Scientist: The target is a DUF3795 domain-containing protein from Methanobacteriaceae, possibly just one domain of it: MKMPEKIDNMMFAPCGMNCKLCIKHISKSNPCPGCLIDSPNKTKNALKCKIKKCLETKRVKYCGRCSEFPCKLMKKQDKNYKKRYNYSTLDNAKRITYTGINRIMLEDKLNWECPSCGGIISIQERVCSDCGLNKED

The starting design is a 67-residue minibinder: NIEIEIIEKKLEIIKKQLKILDKQSKKVSKKKSGKENDEIFDIIIERKRILKKMRFRLRRKLKKLKQ

Modelled complex:
Amino acid sequence: MKMPEKIDNMMFAPCGMNCKLCIKHISKSNPCPGCLIDSPNKTKNALKCKIKKCLETKRVKYCGRCSEFPCKLMKKQDKNYKKRYNYSTLDNAKRITYTGINRIMLEDKLNWECPSCGGIISIQERVCSDCGLNKED
Amino acid sequence: NIEIEIIEKKLEIIKKQLKILDKQSKKVSKKKSGKENDEIFDIIIERKRILKKMRFRLRRKLKKLKQ
């Protein structure tokens, strides 16, 4: 999957995940459309997400705008993502008030676009989905 | 080899420049969005993009020379 010229802001999940960088989204068969899109093609984890259910109850679109931020659910998810992928959803969620989603998406395009072919490098695998180039630090 | 030494020096310069740009982007990112801050941020991103492309090409060239 090619990195778009601009990552759609709808790809920014309420929890601070960038769904454009998710291995399940860049899959060639039945790609996940992102957490904010209502679709049966979402993963089982996306459909059962406790954070999304919490936001519906609190009537808040993003965790970073919640009065209880950073809550226990967000800290648990962030710990898991940092351990597995070295990627902080909590930091992204915190940044939406000052940096804004547009700037987060610009940074993610800069950092996760394959420099060889323009494909997307997923946070889970850290390899280009099109050419297999390993992410450079 | 003089070609390898030149490339390594260029890569060290790029590393220092990217470190400075990272600091600048962090400082701008802590400020609220606005016309001036957005323009500064866009300039920093474009400069980083150029440097990262140069770094990628130089790293590839260096790898081939060391084979």

Where do they meet?

Colleague: Mostly along a helical stretch of the target, from Arg95 to Asn111, and on loops carrying Pro115, Ser116, Leu133 and Glu136. The binder has two helices joined by a loop, and its second helix supplies most contacts. All structures and binding effects here are computed and would need experimental confirmation.

Scientist: Round one edits the binder with Ile45→Tyr and Phe56→Tyr. In the second helix, Ile45 rests on target Glu107, and Phe56 on target Pro115, Ser116, Leu133 and Glu136. Does the variant lose affinity?

Colleague: Yes, predicted affinity is lost, so the start remains the best design so far. Tyr45 reaches target Leu106 and Leu110 and hydrogen-bonds to the Leu106 backbone, but Tyr56 keeps only Pro115 and Ser116. Losing the nonpolar contact with Leu133 may outweigh the gains.

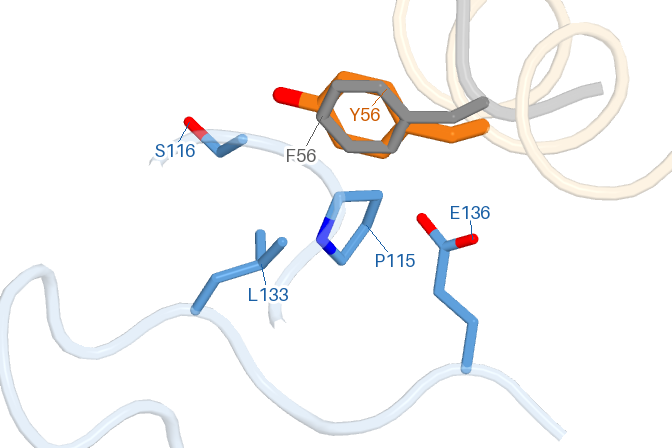
Phe56→Tyr near target Pro115, Ser116, Leu133 and Glu136, with the old side chain gray, the new one orange and target residues blue. Each close-up shows one of several predicted models, with close polar atoms joined by dashes; the text goes by what most predictions agree on, which may be fewer bonds.

Scientist: Next come Ser29→Pro and Arg49→Lys. Ser29, late in the first helix, touches target Thr99 and makes a backbone hydrogen bond with it; Arg49, in the second, lies against target Leu110. Is binding enhanced?

Colleague: No, it is predicted to be greatly diminished, with no reliable placement on the target. Proline lacks a backbone amide hydrogen and may disrupt the helix, though the lysine could contribute.

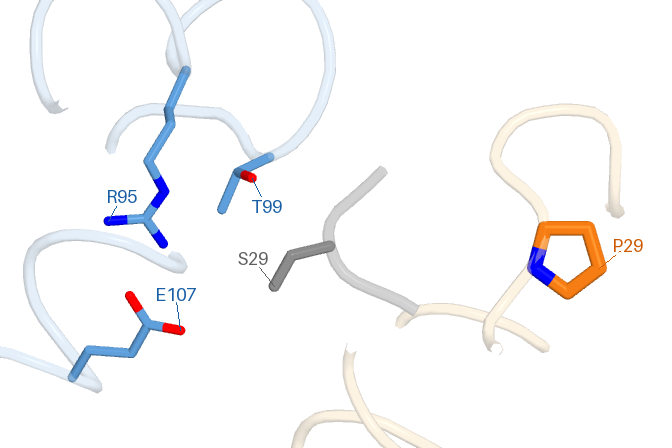
Ser29→Pro overlaid on the earlier pose, near target Arg95, Thr99 and Glu107.

Scientist: Good or bad for binding: Lys31→Arg and Lys32→Leu in the loop, with Glu39→Ser and Arg55→Lys in the second helix? Lys31 grazes target Tyr98, Arg55 grazes target Asp137, and the others have no lasting contact.

Colleague: Very bad, by prediction: the binder finds no convincing position. Such sparse contacts don't explain that.

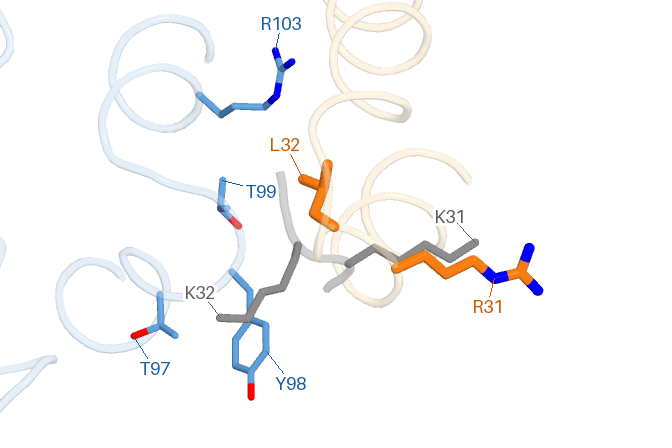
Lys31→Arg and Lys32→Leu overlaid on the earlier pose, near target Thr97, Tyr98, Thr99 and Arg103.

Scientist: Now Ser29→Asp, at that Thr99 contact, and Asn37→Tyr, where the second helix brushes target Arg103. Is affinity lost?

Colleague: No, the model has it gaining affinity, and this becomes the best design so far. Asp29 still touches Thr99 and forms salt bridges with target Arg95 and Arg103, which plausibly outweigh repulsion from nearby Glu107. Binder Lys32 gains a backbone hydrogen bond with Arg103, and Ile45 reaches Leu106. Tyr37 only brushes Arg103, so the aspartate is the likelier cause, though it isn't isolated.

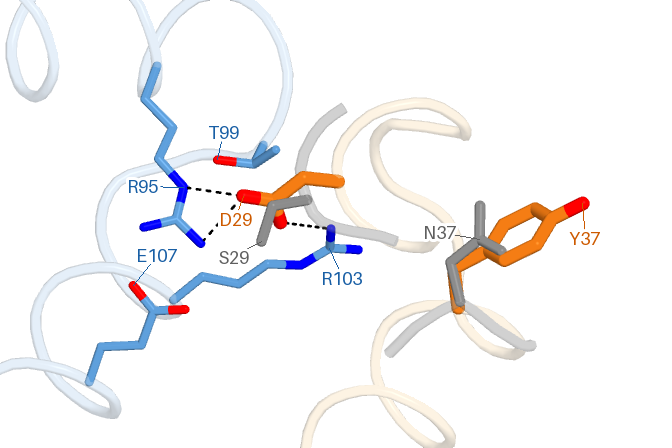
Ser29→Asp and Asn37→Tyr with target Arg95, Thr99, Arg103 and Glu107.

Scientist: On that design, take Lys16→Arg, Ser25→Ala, Asp42→Glu and Met54→Glu. Ser25, in the first helix, skims target Glu107, and Asp42, in the second, skims Leu106. The others make no regular contact. Is binding enhanced?

Colleague: No, predicted binding is essentially unaltered, and the edits aren't kept. The longer Glu42 lies against Leu106 and Ile45 adds target Leu110, while the other three stay clear. These look like small changes around the rim.

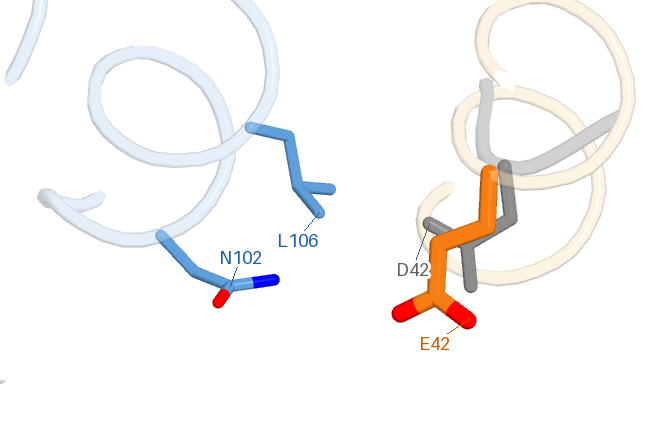
Asp42→Glu beside target Asn102 and Leu106.

Scientist: Good or bad: Lys32→His, Ser33→Ala, Ile45→Val and Lys52→Phe? In the loop, Lys32 contacts target Tyr98 and Arg103, and Ser33 lightly touches both, plus Thr99. Ile45 covers Leu106 and Glu107, and second-helix Lys52 rests on Leu110 and hydrogen-bonds to target Asn111.

Colleague: Bad, in the prediction. His32 preserves its contacts, but Ala33 just skims Tyr98, Val45 hardly reaches the leucines, and Phe52 stays on Leu110 without bonding to Asn111. Thinner packing and that missing bond are plausible causes.

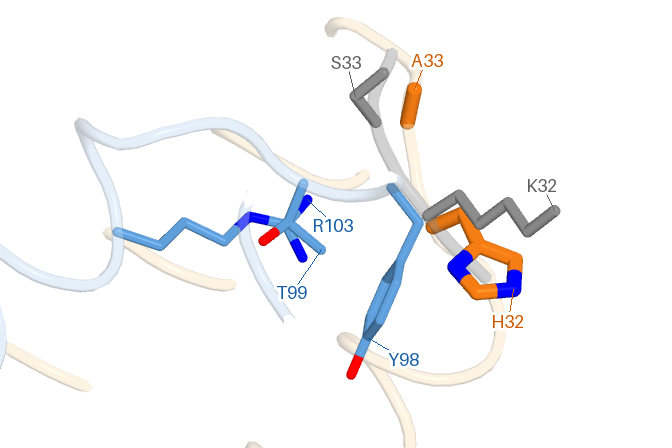
Lys32→His and Ser33→Ala near target Tyr98, Thr99 and Arg103.

Scientist: This round edits the second helix: Phe41→Trp, Lys48→Pro, Arg49→Ile and Arg59→Gln. Phe41 spans target Arg103, Leu106 and Glu107, Lys48 and Arg49 touch Leu110, and Arg59 pairs with Glu136. Does it lose affinity?

Colleague: Yes, the predicted loss is large, and no dependable complex emerges. A proline midway along the main binding helix is a natural suspect, but three other contact residues change too.

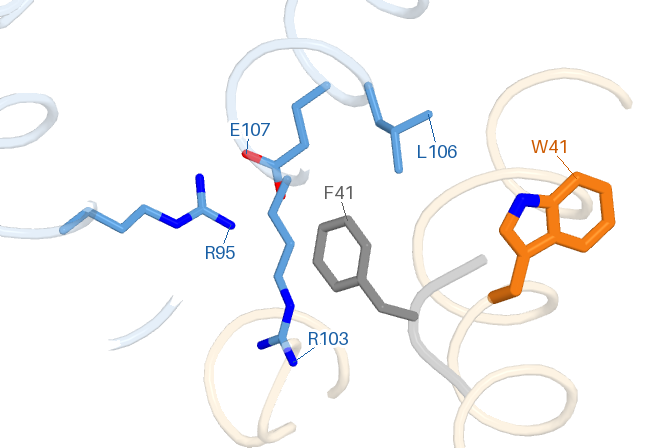
Phe41→Trp overlaid on the earlier pose, near target Arg95, Arg103, Leu106 and Glu107.

Scientist: What about Val28→Leu, Ser33→Ala, Lys48→Gln and Phe56→Ala? First-helix Val28 has a backbone hydrogen bond with target Arg103, Ser33 skims the Tyr98 region, Lys48 touches Leu110, and Phe56 covers Pro115, Ser116 and Leu133. Is binding enhanced?

Colleague: No, modelled binding is sharply diminished and the placement is uncertain. Alanine at 56 removes a broad nonpolar surface, which may be part of the cost.

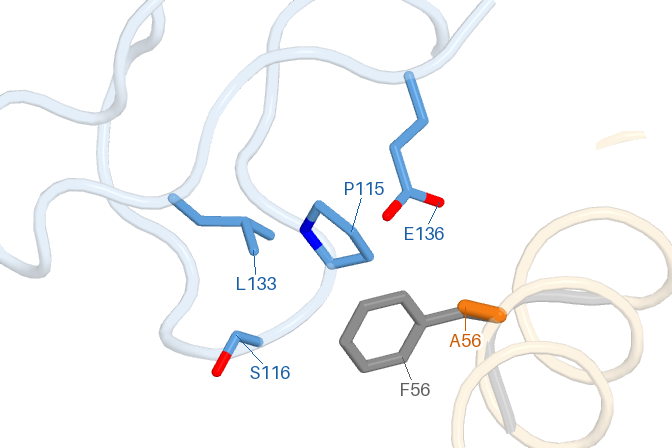
Phe56→Ala overlaid on the earlier pose, near target Pro115, Ser116, Leu133 and Glu136.

Scientist: Good or bad: Ser25→Arg and Lys32→Pro? Ser25 just reaches target Glu107, while Lys32 leans on Tyr98 and has its backbone bond with Arg103.

Colleague: Very bad, as computed. With no trustworthy arrangement of the two chains, there are no contacts to explain why.

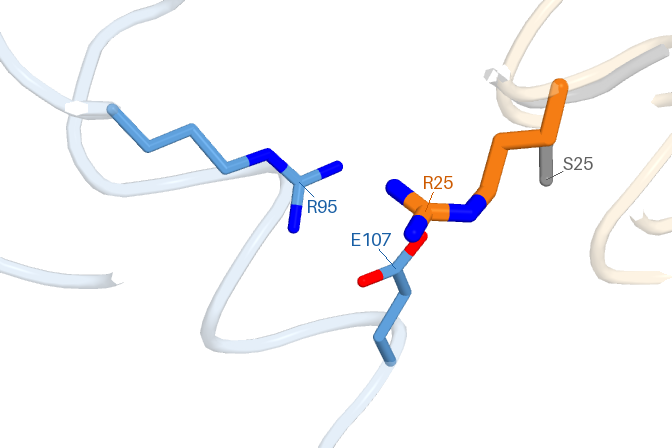
Ser25→Arg overlaid on the earlier pose, near target Arg95 and Glu107.

Scientist: The next round has Ser25→Arg and Lys32→Pro again, with Asp42→Ala and Lys48→Met. Asp42 grazes target Leu106, and Lys48 lies on Leu110. Is affinity lost?

Colleague: No, predicted affinity rises, and all four enter the best design so far. Arg25 forms a salt bridge with Glu107, Pro32 keeps both of the lysine's contacts, Ala42 grazes Leu106, and Met48 sits on Leu110. Binder Lys30 and Lys31 gain backbone hydrogen bonds with Tyr98 and Arg103 respectively, and Ser33 settles against Thr99.

Scientist: Why the difference from the previous round?

Colleague: It comes from Ala42, Met48 or both. Removing charges beside two target leucines may improve the nonpolar fit enough for the proline to brace the loop usefully. An edit's value can depend on its companions.

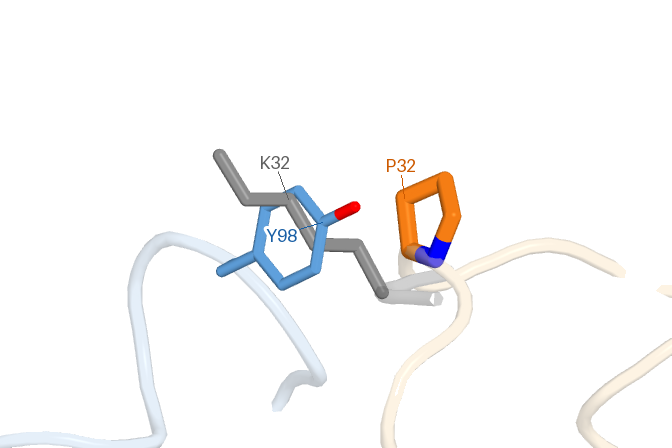
Lys32→Pro beside target Tyr98.

Scientist: From there, consider Asp29→His, Ser33→Leu, Phe41→Trp and Arg49→Asn. Asp29 pairs with target Arg95 and Arg103, Ser33 bonds backbone to backbone with Tyr98, and Phe41 spans Arg103, Leu106 and Glu107. Arg49 now touches Lys109 and pairs with Glu113. Is binding enhanced?

Colleague: No, it is predicted to be much weaker. His29 hydrogen-bonds to Tyr98 and Thr99, Trp41 adds Thr99 and a bond to Arg103's backbone, and Asn49 touches Leu110. But the salt bridges from 29 and 49 vanish, as do the backbone bonds at binder positions 30, 31 and 33. The new contacts apparently cannot replace that network.

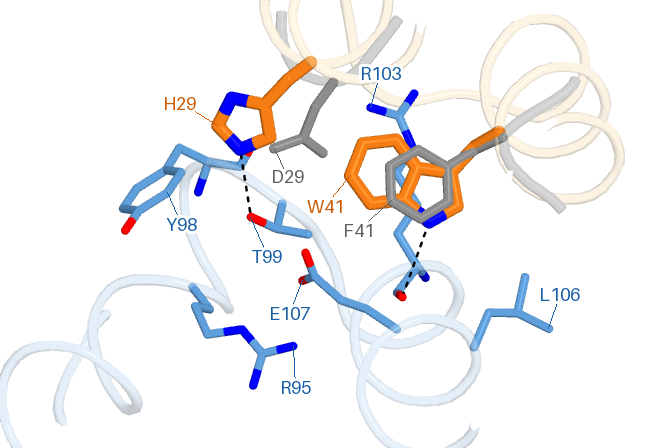
Phe41→Trp and Asp29→His with target Arg95, Tyr98, Thr99, Arg103, Leu106 and Glu107.

Scientist: Good or bad: Arg25→Phe and Asp29→Ser? Arg25 pairs with target Glu107, and Asp29 with the two arginines.

Colleague: Bad, the model suggests. Phe25 still touches Glu107 but cannot complement its charge, and Ser29 only skims Tyr98 and Arg103. Binder Val28 regains its bond with Arg103, while Lys52 loses its bond with Asn111. Charge pairing here probably matters, though the two edits can't be separated.

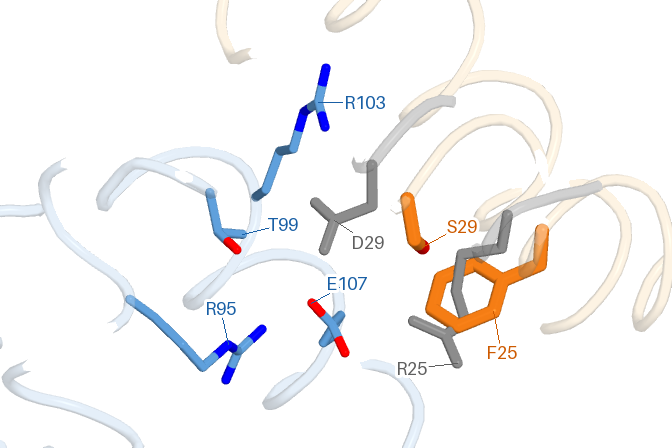
Asp29→Ser and Arg25→Phe with target Arg95, Thr99, Arg103 and Glu107.

Scientist: Now Phe41→Leu and Phe56→His. One ring covers target Arg103, Leu106 and Glu107, the other Pro115, Ser116 and Leu133. Does the variant lose affinity?

Colleague: Yes, a great deal in the prediction. His56 keeps the same partners, though it is more polar, while Leu41 retains only Arg103. Binder residues 30, 32 and 33 lose their hold on Tyr98, so the ring at 41 may also help seat the loop.

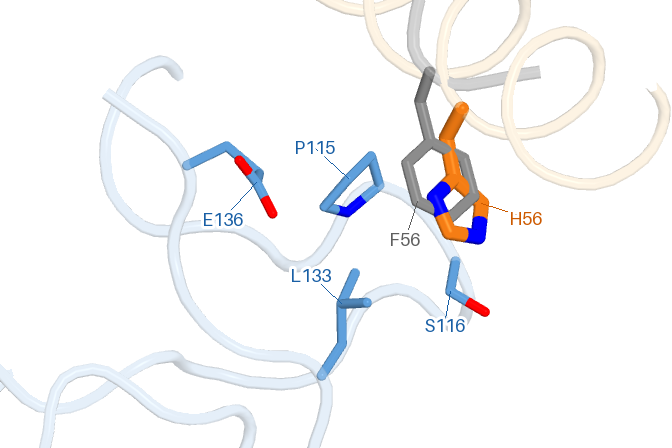
Phe56→His with target Pro115, Ser116, Leu133 and Glu136.

Scientist: Is binding enhanced by Ser33→Asp and Ala42→Phe? Ser33 holds target Tyr98's backbone and touches Thr99; Ala42 scarcely meets Leu106.

Colleague: No, computed binding is greatly diminished. Yet Asp33 keeps its contacts and adds target Gly100, Phe42 presses against Leu106, and binder Asp38 bonds to target Asn102. Binder Arg25 comes near the like-charged Arg95, which could cost something, but the contacts don't account for so large a drop.

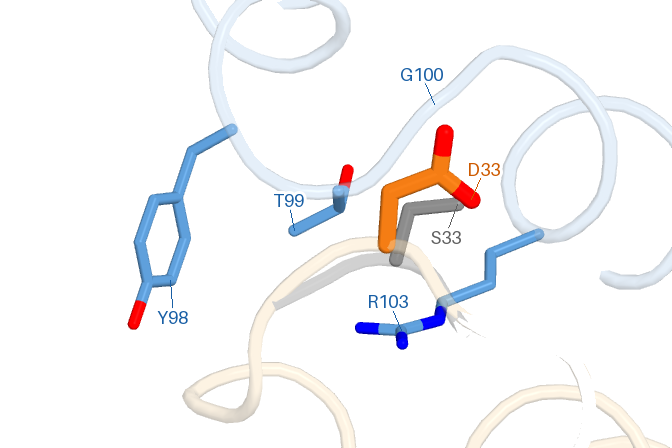
Ser33→Asp with target Tyr98, Thr99, Gly100 and Arg103.

Scientist: Good or bad: Arg49→Asn and Arg59→Tyr? These second-helix arginines pair with target Glu113 and Glu136 respectively, and Arg49 also touches Lys109.

Colleague: Predicted to be bad. Asn49 rests on Leu110, and Tyr59 hardly meets Glu136. Both salt bridges are gone, suggesting these acidic loops prefer long, positive partners.

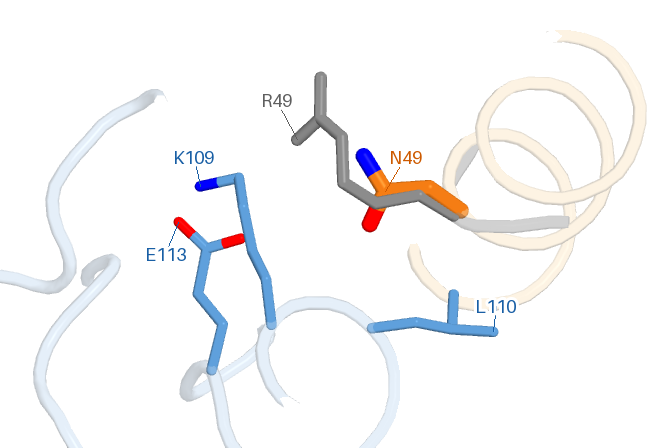
Arg49→Asn with target Lys109, Leu110 and Glu113.

Scientist: In the loop, take Lys31→Met and Pro32→Glu. Both old residues make backbone bonds with target Arg103, and Pro32 leans on Tyr98. Is affinity lost?

Colleague: Yes, predicted affinity falls steeply, and the binder sits differently. Glu32 pairs with the target's Lys44 and Lys48, and Met31 brushes target Asn45. Replacing rigid proline with an acid may loosen the loop and draw it toward another basic patch.

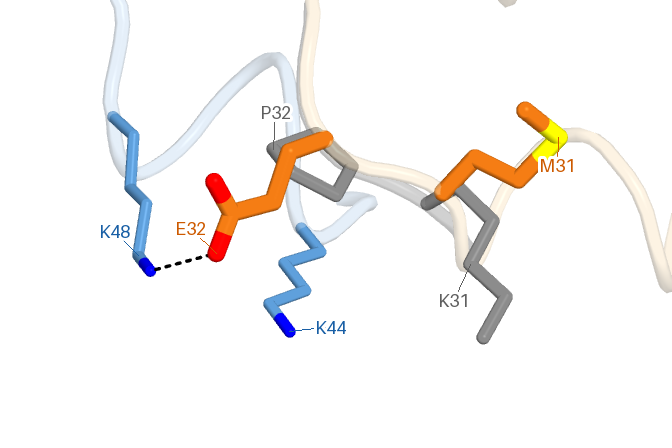
Pro32→Glu and Lys31→Met near target Lys44 and Lys48, with the old binder overlaid on the new pose.

Scientist: Next are Pro32→Val, Phe41→Leu, Arg49→Phe and Phe56→Tyr. On the target, Pro32 contacts Tyr98 and Arg103, Phe41 spans Arg103 to Glu107, Arg49 pairs with Glu113, and Phe56 covers the Pro115 patch. Is binding enhanced?

Colleague: No, it is expected to be far weaker. Tyr56 keeps its partners and hydrogen-bonds to Ser116, and Phe49 spreads over Leu110, Glu113 and Pro115 without a salt bridge. Val32 loses Tyr98, and Leu41 again reaches only Arg103. Those losses probably outweigh the added contacts.

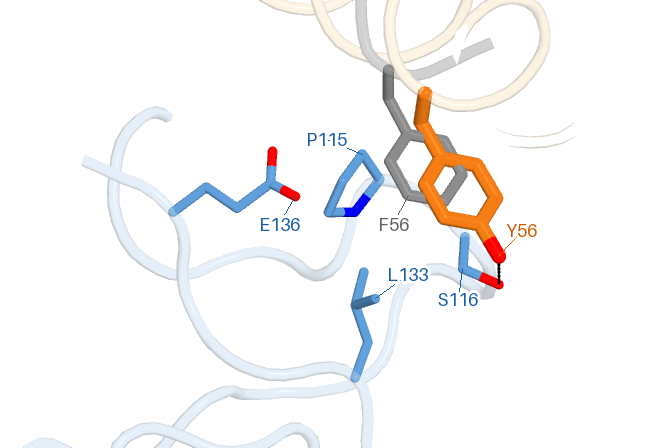
Phe56→Tyr with target Pro115, Ser116, Leu133 and Glu136.

Scientist: Good or bad: Arg25→Ala, Asp29→Thr, Pro32→Arg and Ile45→Thr? Arg25 and Asp29 make their salt bridges, Pro32 meets target Tyr98, and Ile45 covers Leu106, Glu107 and Leu110.

Colleague: Very bad, by prediction, with no credible binding position. Removing charge pairs, loop rigidity and nonpolar bulk together is probably too much.

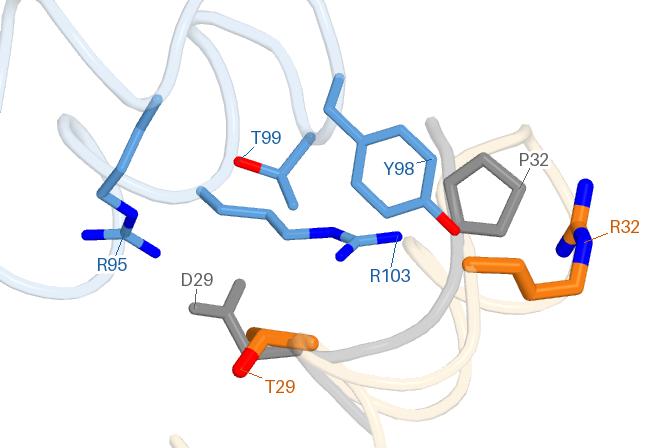
Asp29→Thr and Pro32→Arg overlaid on the earlier pose, near target Arg95, Tyr98, Thr99 and Arg103.

Scientist: Now Lys15→Arg, Lys16→Arg, Gly34→Ser and Arg60→Gln. The first-helix lysines have no lasting target contact, loop Gly34 grazes target Arg103, and second-helix Arg60 grazes Ser116. Is affinity lost?

Colleague: No, predicted affinity is preserved, but without a gain the edits aren't kept. Ser34 still grazes Arg103 and the others stay clear, so these positions seem peripheral.

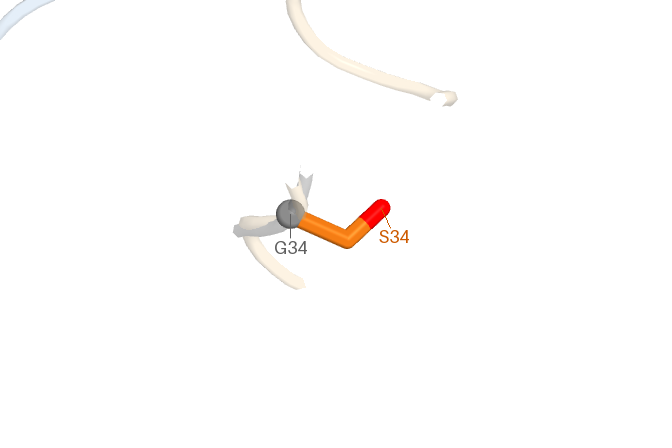
Gly34→Ser, with no target residue close enough to be drawn.

Scientist: Which design is best overall?

Colleague: The one from round ten, carrying Ser25→Arg, Ser29→Asp, Lys32→Pro, Asn37→Tyr, Asp42→Ala and Lys48→Met. It is predicted to bind far better than the start, with a confidently modelled interface: NIEIEIIEKKLEIIKKQLKILDKQRKKVDKKPSGKEYDEIFAIIIERMRILKKMRFRLRRKLKKLKQ

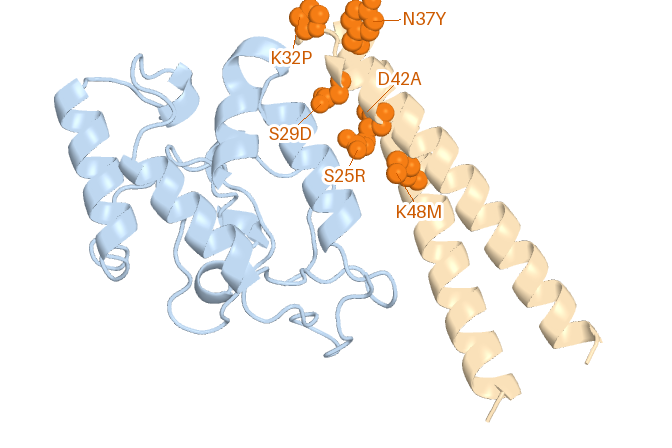
The final complex, with the target pale blue, the binder pale orange and side chains that differ from the start as orange spheres.

Scientist: So what does this target want from a binder?

Colleague: The predictions favor a nonpolar strip flanked by matched charges. Binder Phe41, Ile45 and Met48 cover the target helix around Leu106 and Leu110, beside a small Ala42, while Phe56 covers Pro115, Ser116 and Leu133. Acidic Asp29 meets target Arg95 and Arg103, with Asp38 also pairing with Arg103. Binder arginines at 25, 49 and 59 meet Glu107, Glu113 and Glu136, and Lys52 bonds to Asn111. Binder residues 30 to 33 grip Tyr98 and Arg103 through backbone bonds, with Pro32 favored only in company with the edits at 42 and 48.

Since edits came in groups, individual contributions remain inferences. Still, the predictions argue against putting proline in the helices, replacing either phenylalanine, shrinking Ile45, reworking the seated loop, or trading salt bridges for extra packing.